Engineer: What surface does this minibinder cover on its target, the probable Fe(2+)-trafficking protein from Francisella tularensis subsp. holarctica?

The target sequence is MTKVFCKKYHQELDAIPFQPLPGELGKKIHNEISNKAWQAWLAHQTILINEYRLNLIEPKAKEFLKEEMYKFLFEGKEEKPEQFSEI

The starting binder is SNNLLDKKLKKEFKKVEREFRKTSNKVFKTVDKKGKLSKKEAKKRKKELKKSIRKLNKIEAKGPGMKKDTDLMKSFVKTLILEMEDMIANN

Modelled complex:
């Protein structure tokens, strides 16, 4: 069972079992984000699609989701003590 | 509970996992070399990925106890399908 140090939860957790996206962003996520965090993102993505009634055929919807993904995985404030204590 | 059925379904699941790894590796290798797939290549990979979804649905229908594993696997397959659709639309 492969472990990664998850940047979202700031602890060693189970890795994502497959590279989740192509390219350099996909490799970054695979190396730095736990499966727990990735699954949480997929659940959050579903919420965003429903709340904003996104049409996934539209390029703007895909770009919005990619931006929200990056924020959720790497810029979350509630899971990182350093970010929380600085504010 | 049917122990032989459980063993058969786990074998089928492992086959789908191997097929998915082969398809995903082709996608990642091409993106690493060329930056993206062509429209034709993306359509081919999407077709393979949709086959994986159908196989996972059949496994789940035969053995509801596999649902946790098949749901997790489908999450990765569906994510890559969306990437193929994006590459198709942007070519």
């Amino acid at each position: 069972m492969t472990k990664v140090f998850c940047k979202k939860y700031h602890q060693e957790l189970d890795a994502i079992p497959f590279q989740p996206l192509p390219g350099e962003l996909g490799k970054k996520i695979h190396n730095e984000i736990s499966n727990k965090a990735w699954q949480a993102w997929l659940a959050h993505q579903t919420i965003l699609i429903n709340e904003y009634r996104l049409n996934l055929i539209e390029p703007k919807a895909k770009e919005f989701l990619k931006e929200e993904m990056y924020k959720f995985l790497f810029e979350g404030k509630e899971e990182k003590p350093e970010q929380f204590s600085e504010i | 509970s049917n122990n032989l059925l459980d063993k058969k379904l786990k074998k089928e699941f492992k086959k789908v996992e191997r097929e998915f790894r082969k398809t995903s590796n082709k996608v990642f290798k091409t993106v690493d070399k060329k930056g993206k797939l062509s429209k034709k290549e993306a359509k081919k990979r999407k077709k393979e990925l949709k086959k994986s979804i159908r196989k996972l649905n059949k496994i789940e229908a035969k053995g509801p106890g596999m649902k946790k594993d098949t749901d997790l696997m489908k999450s990765f397959v569906k994510t890559l399908i969306l990437e193929m659709e994006d590459m198709i639309a942007n070519n």

Analyst: It covers a proline-rich, largely nonpolar loop, I16 to G23, and the helical surface beside it, including W38 and Q39. The binder's first helix lies along the loop, and its third reaches both loop and helices. The target's K27 and K62 form salt bridges at the edges. All structures and effects here are computed predictions of the interface, not measurements.

Engineer: With that design as the baseline, what does T79V do?

Analyst: Predicted affinity increases. In the binder's third helix, T79 only grazes the target's P20, L21, W38 and L42, whereas valine rests against W38 and L42. Swapping a hydroxyl for a methyl probably suits these greasy neighbours. The binder's L82 also reaches the target's L56. This mutant becomes the baseline.

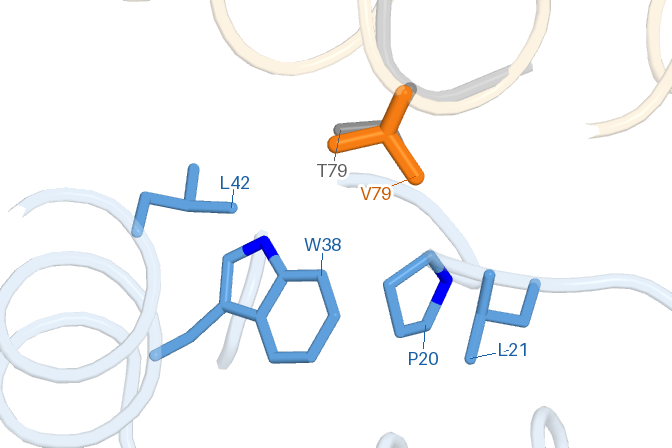
T79V, with the old side chain in gray, the new one in orange, and the target's P20, L21, W38 and L42 in blue. Here and below, any dashes link polar atoms that lie close in one sampled model; the discussion ignores those that don't recur across predictions.

Engineer: What about E83A, a turn further along?

Analyst: That brings a large predicted loss. Although charged, E83 lies against the target's L21 and P22, presumably using the carbon stretch of its side chain. Alanine lacks that reach, and the mutant has no reliable placement on the target.

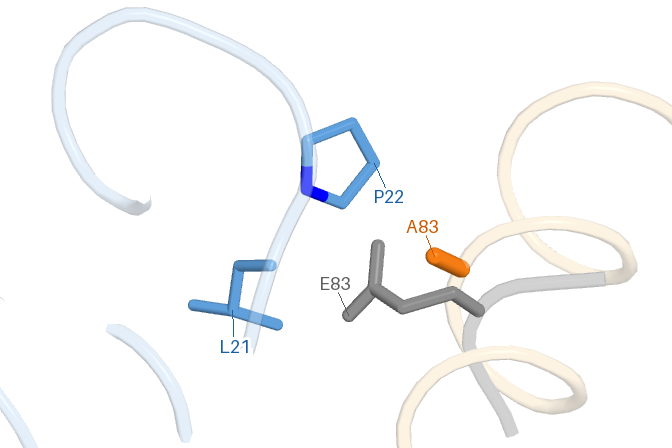
E83A beside the target's L21 and P22.

Engineer: And R21M, in the first helix?

Analyst: Predicted affinity decreases. R21 leans on the target's F18 and hydrogen-bonds to the backbone of P17. Methionine keeps the F18 contact but cannot donate that bond, which likely explains the drop. Elsewhere, the binder's E83 gains a salt bridge to the target's K66, while L82 leaves L56.

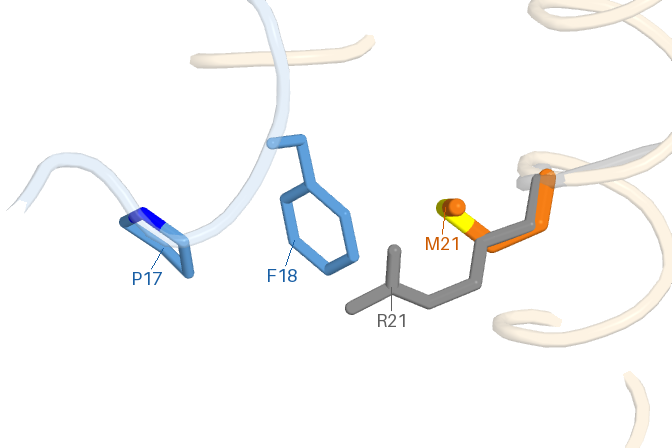
R21M with the target's P17 and F18.

Engineer: How does F76M fare?

Analyst: Predicted affinity falls sharply. From the third helix, F76 nestles among the target's I16, P17, F18 and W38, bridging loop and helix. Methionine is nonpolar too, but its flexible chain may be a poor substitute for a flat ring. No dependable bound arrangement emerges.

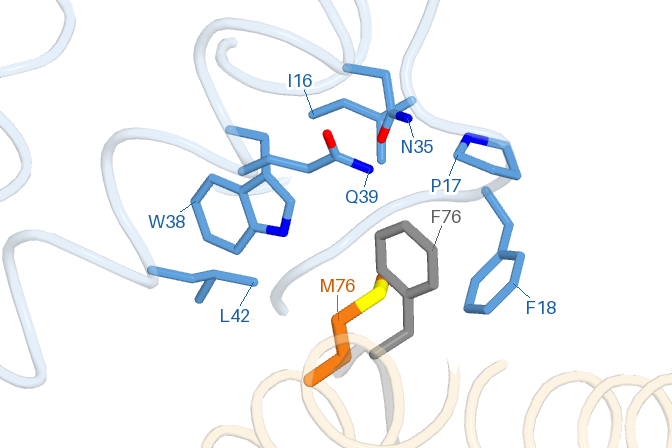
F76M among the target's I16, P17, F18, N35, W38, Q39 and L42.

Engineer: What happens with F76L?

Analyst: It is also a large predicted loss, with the binder's position left uncertain. Leucine is shorter than phenylalanine and may not span the gap between the loop and W38. Hydrophobicity alone seems insufficient here.

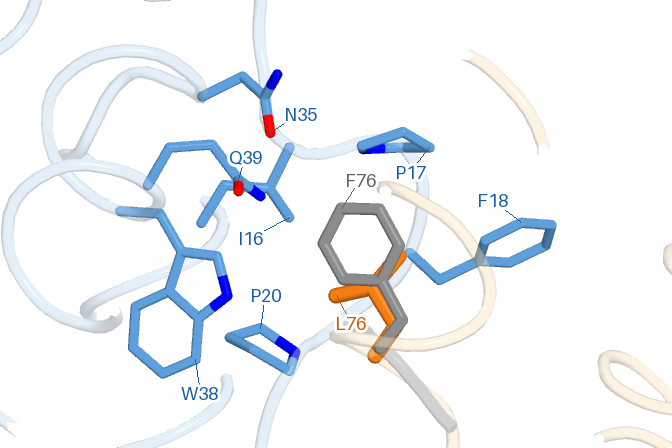
F76L with the target's I16, P17, F18, P20, N35, W38 and Q39.

Engineer: What does E83D do?

Analyst: Predicted affinity decreases steeply, and the complex cannot be modelled with confidence. Aspartate keeps the charge but loses a methylene, supporting the idea that glutamate's length matters against the target's L21 and P22.

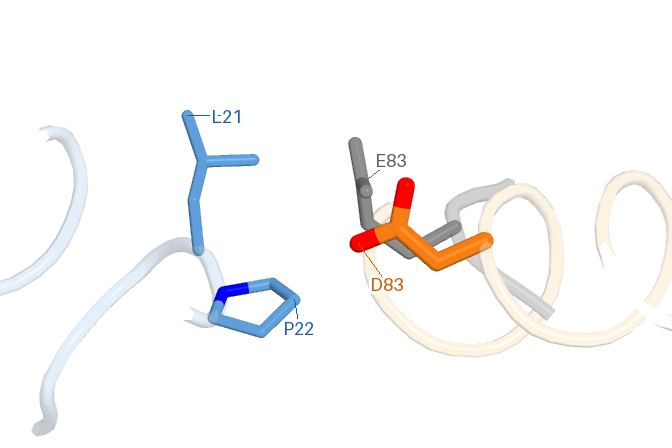
E83D next to the target's L21 and P22.

Engineer: And V27E?

Analyst: Predicted affinity is essentially unchanged. V27, in the first helix, just brushes the target's P22, and glutamate makes no lasting contact. The L82 contact with L56 disappears too. This position seems peripheral enough to tolerate a charge, but the baseline keeps valine.

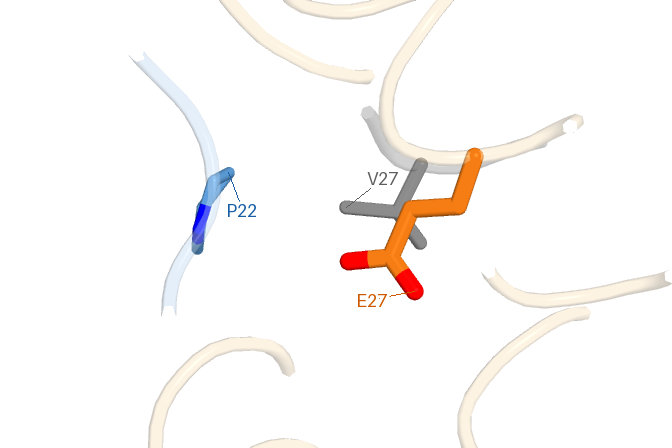
V27E near the target's P22.

Engineer: How about D32H?

Analyst: The result is a large predicted loss. D32, further along the first helix, forms a salt bridge with the target's K27. A mostly neutral histidine cannot replace that charge pairing, which may be why the mutant finds no trustworthy position.

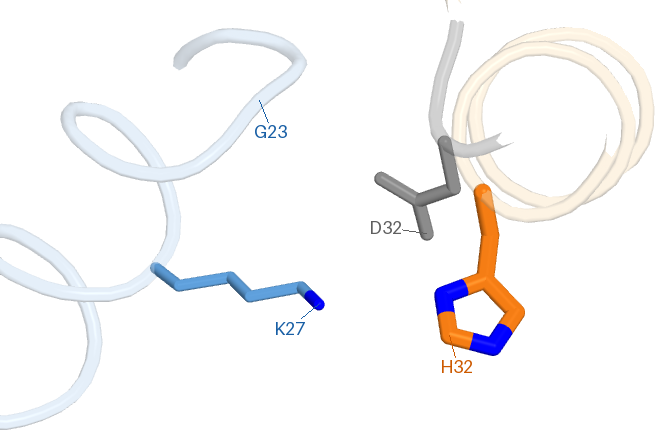
D32H with the target's G23 and K27.

Engineer: What comes of L72F, in the third helix?

Analyst: Predicted affinity drops heavily. L72 rests on the target's Q39, and phenylalanine extends to P17 and N35 as well. However, the binder's S75 loses its hydrogen bond to Q39, and V79 comes away from W38 and L42. The ring may gain its contacts by unseating the rest of the helix.

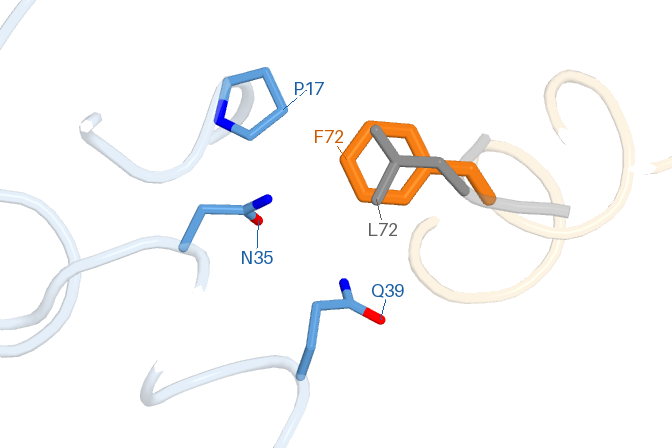
L72F against the target's P17, N35 and Q39.

Engineer: And L80Y?

Analyst: This gives a large predicted loss. L80, in the third helix, touches the target's P22. Tyrosine adds bulk and a hydroxyl that may not fit beside the loop, though the mutant's placement is too uncertain to confirm that.

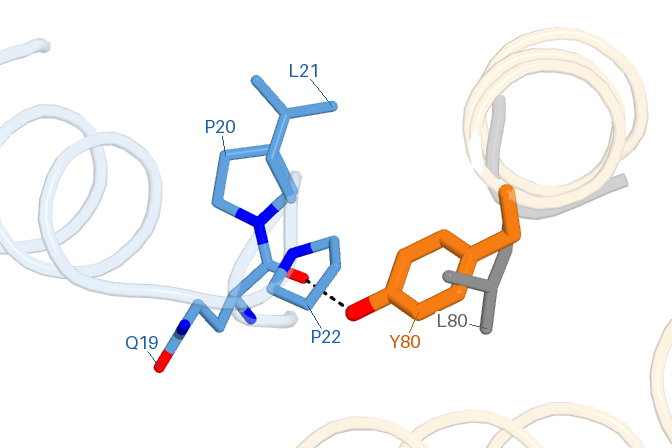
L80Y beside the target's Q19, P20, L21 and P22.

Engineer: What is the effect of S75L?

Analyst: Predicted affinity decreases greatly. S75, also in the third helix, hydrogen-bonds to the target's Q39. Leucine removes the hydroxyl and takes more room, and either change could explain why no convincing complex is predicted.

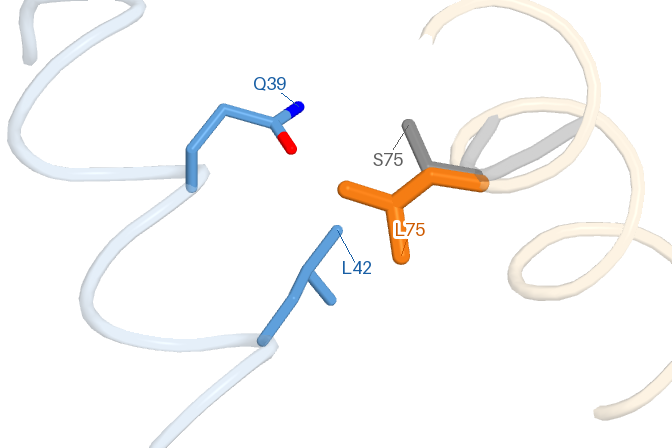
S75L, laid onto the baseline's pose, with the target's Q39 and L42.

Engineer: What about L72P?

Analyst: There is a large predicted loss. Proline gives up leucine's contact with the target's Q39 and makes no stable replacement. As with phenylalanine, S75 loses Q39, and V79 loses W38 and L42. Proline constrains the backbone and lacks an amide hydrogen, so it may distort this part of the helix.

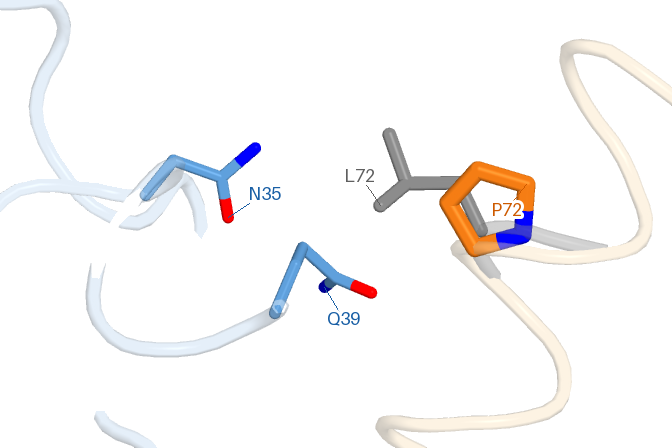
L72P near the target's N35 and Q39.

Engineer: How does F28I turn out?

Analyst: It gives a predicted gain. In the first helix, F28 covers the target's Q19, L21 and P22, while isoleucine keeps only Q19. The binder's V27 now settles against P22, and L82 leaves L56. A smaller side chain may let the helix sit more comfortably on the loop, but the contacts do not clearly explain the gain. This mutant, carrying T79V and F28I, is the new baseline.

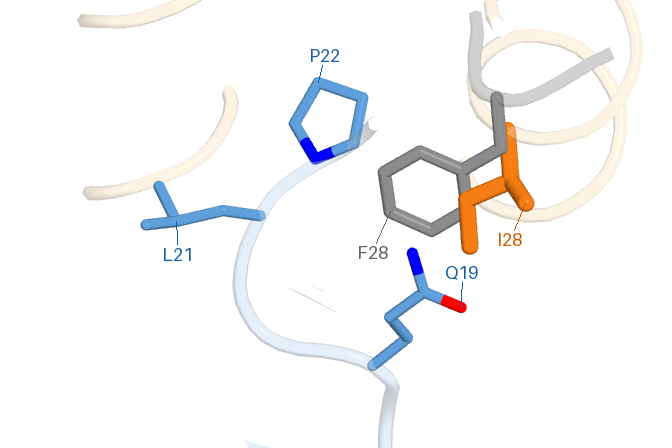
F28I with the target's Q19, L21 and P22.

Engineer: What does F20Q do from there?

Analyst: Predicted affinity falls a long way. F20, in the first helix, lies against the target's F18, whereas glutamine holds no consistent contact and the binder shifts. I28 picks up L21 and P22, and L72 picks up L42. But R21 and S75 lose their hydrogen bonds, and M73 leaves F18. The ring probably helps hold the binder in register around F18.

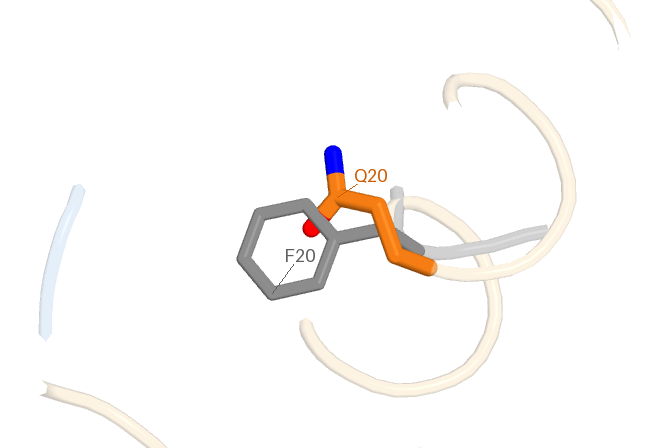
F20Q, with the old binder laid onto the new pose and no target residue close enough to be drawn.

Engineer: And E83W?

Analyst: Expect a large predicted loss, with no credible docked arrangement. Tryptophan offers plenty of nonpolar surface to the target's L21 and P22, but may be too bulky. Together with alanine and aspartate, it suggests this spot needs a long, slender side chain.

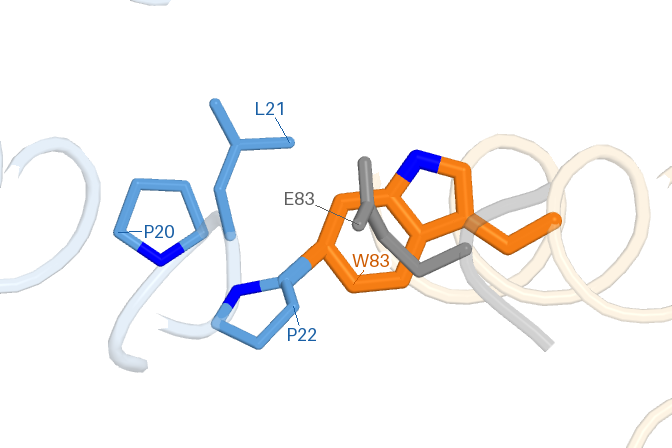
E83W beside the target's P20, L21 and P22.

Engineer: What happens with L72E?

Analyst: Predicted affinity increases. Leucine's contact with the target's Q39 gives way to a hydrogen bond from glutamate to N35. A flexible polar side chain plausibly suits these amides, and it avoids the loss of neighbouring contacts seen with phenylalanine and proline. L72E joins the baseline.

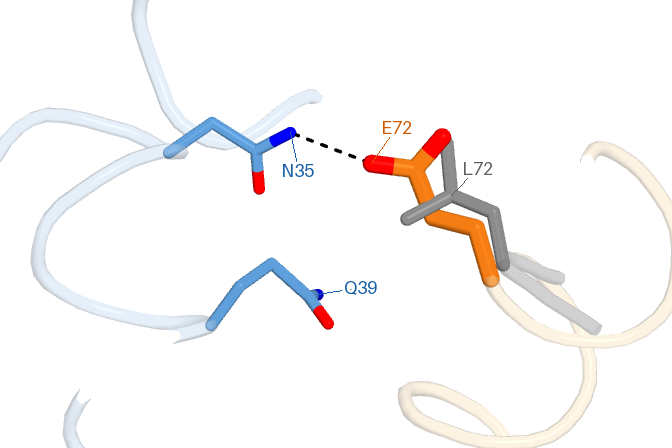
L72E with the target's N35 and Q39.

Engineer: How does S75M fare?

Analyst: It produces a large predicted loss. Methionine reaches the target's L42 but forfeits serine's hydrogen bond to Q39. Since leucine also does badly, the position appears to favor a small polar group over extra nonpolar contact.

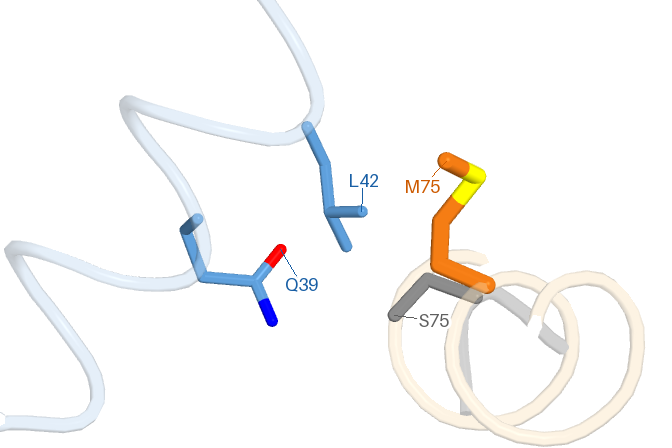
S75M next to the target's Q39 and L42.

Engineer: And F76Q?

Analyst: Predicted affinity decreases sharply. Glutamine abandons the target's I16, P17 and F18, and only skims W38, Q39 and L42. The binder's S75 gains L42 and V79 gains L21, but R21 and E72 lose their hydrogen bonds, and M73 loses F18. As methionine and leucine also suggest, the ring seems to anchor the surrounding interface.

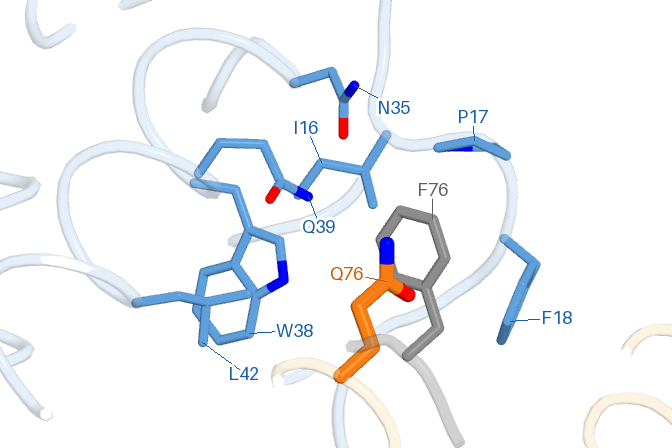
F76Q among the target's I16, P17, F18, N35, W38, Q39 and L42.

Engineer: Which design comes out best overall?

Analyst: The one carrying T79V, F28I and L72E. Its predicted affinity is far higher than the starting binder's, and its interface is confidently modelled, with L82 again touching the target's L56.

Its sequence is SNNLLDKKLKKEFKKVEREFRKTSNKVIKTVDKKGKLSKKEAKKRKKELKKSIRKLNKIEAKGPGMKKDTDEMKSFVKVLILEMEDMIANN

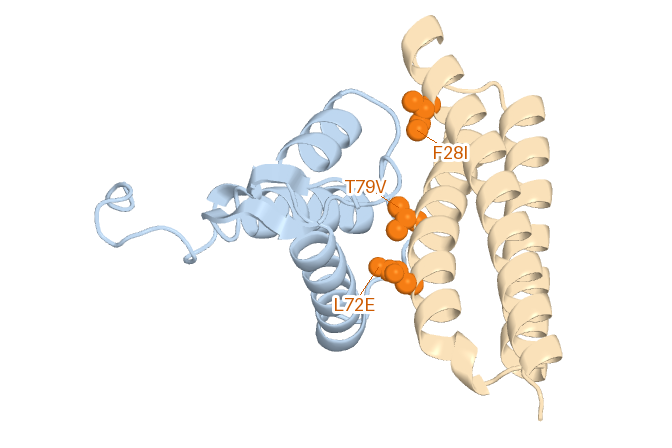
The whole final complex, with the target in pale blue, the binder in pale orange, and side chains that differ from the start as orange spheres.

Engineer: So what does this target want from a binder?

Analyst: The predictions favor a closely fitted nonpolar centre. On the binder, that means phenylalanine at 76 against the target's I16, P17, F18 and W38, another at 20 against F18, and valine at 79 against W38 and L42. Along the loop, they prefer isoleucine to phenylalanine at 28, leucine to tyrosine at 80, and glutamate's slender reach at 83.

Around that centre, they favor specific polar pairings: the binder's R21 with the target's P17 backbone, D32 with K27, E72 with N35, and S75 with Q39. D86 also pairs with the target's K62, though no mutant tests it.

They argue against replacing the rings at 20 and 76, trading those polar pairings for nonpolar contact, shortening or enlarging 83, and putting phenylalanine or proline at 72. Extra contact is no guarantee of a predicted gain, especially when it costs neighbouring residues their hold on the target.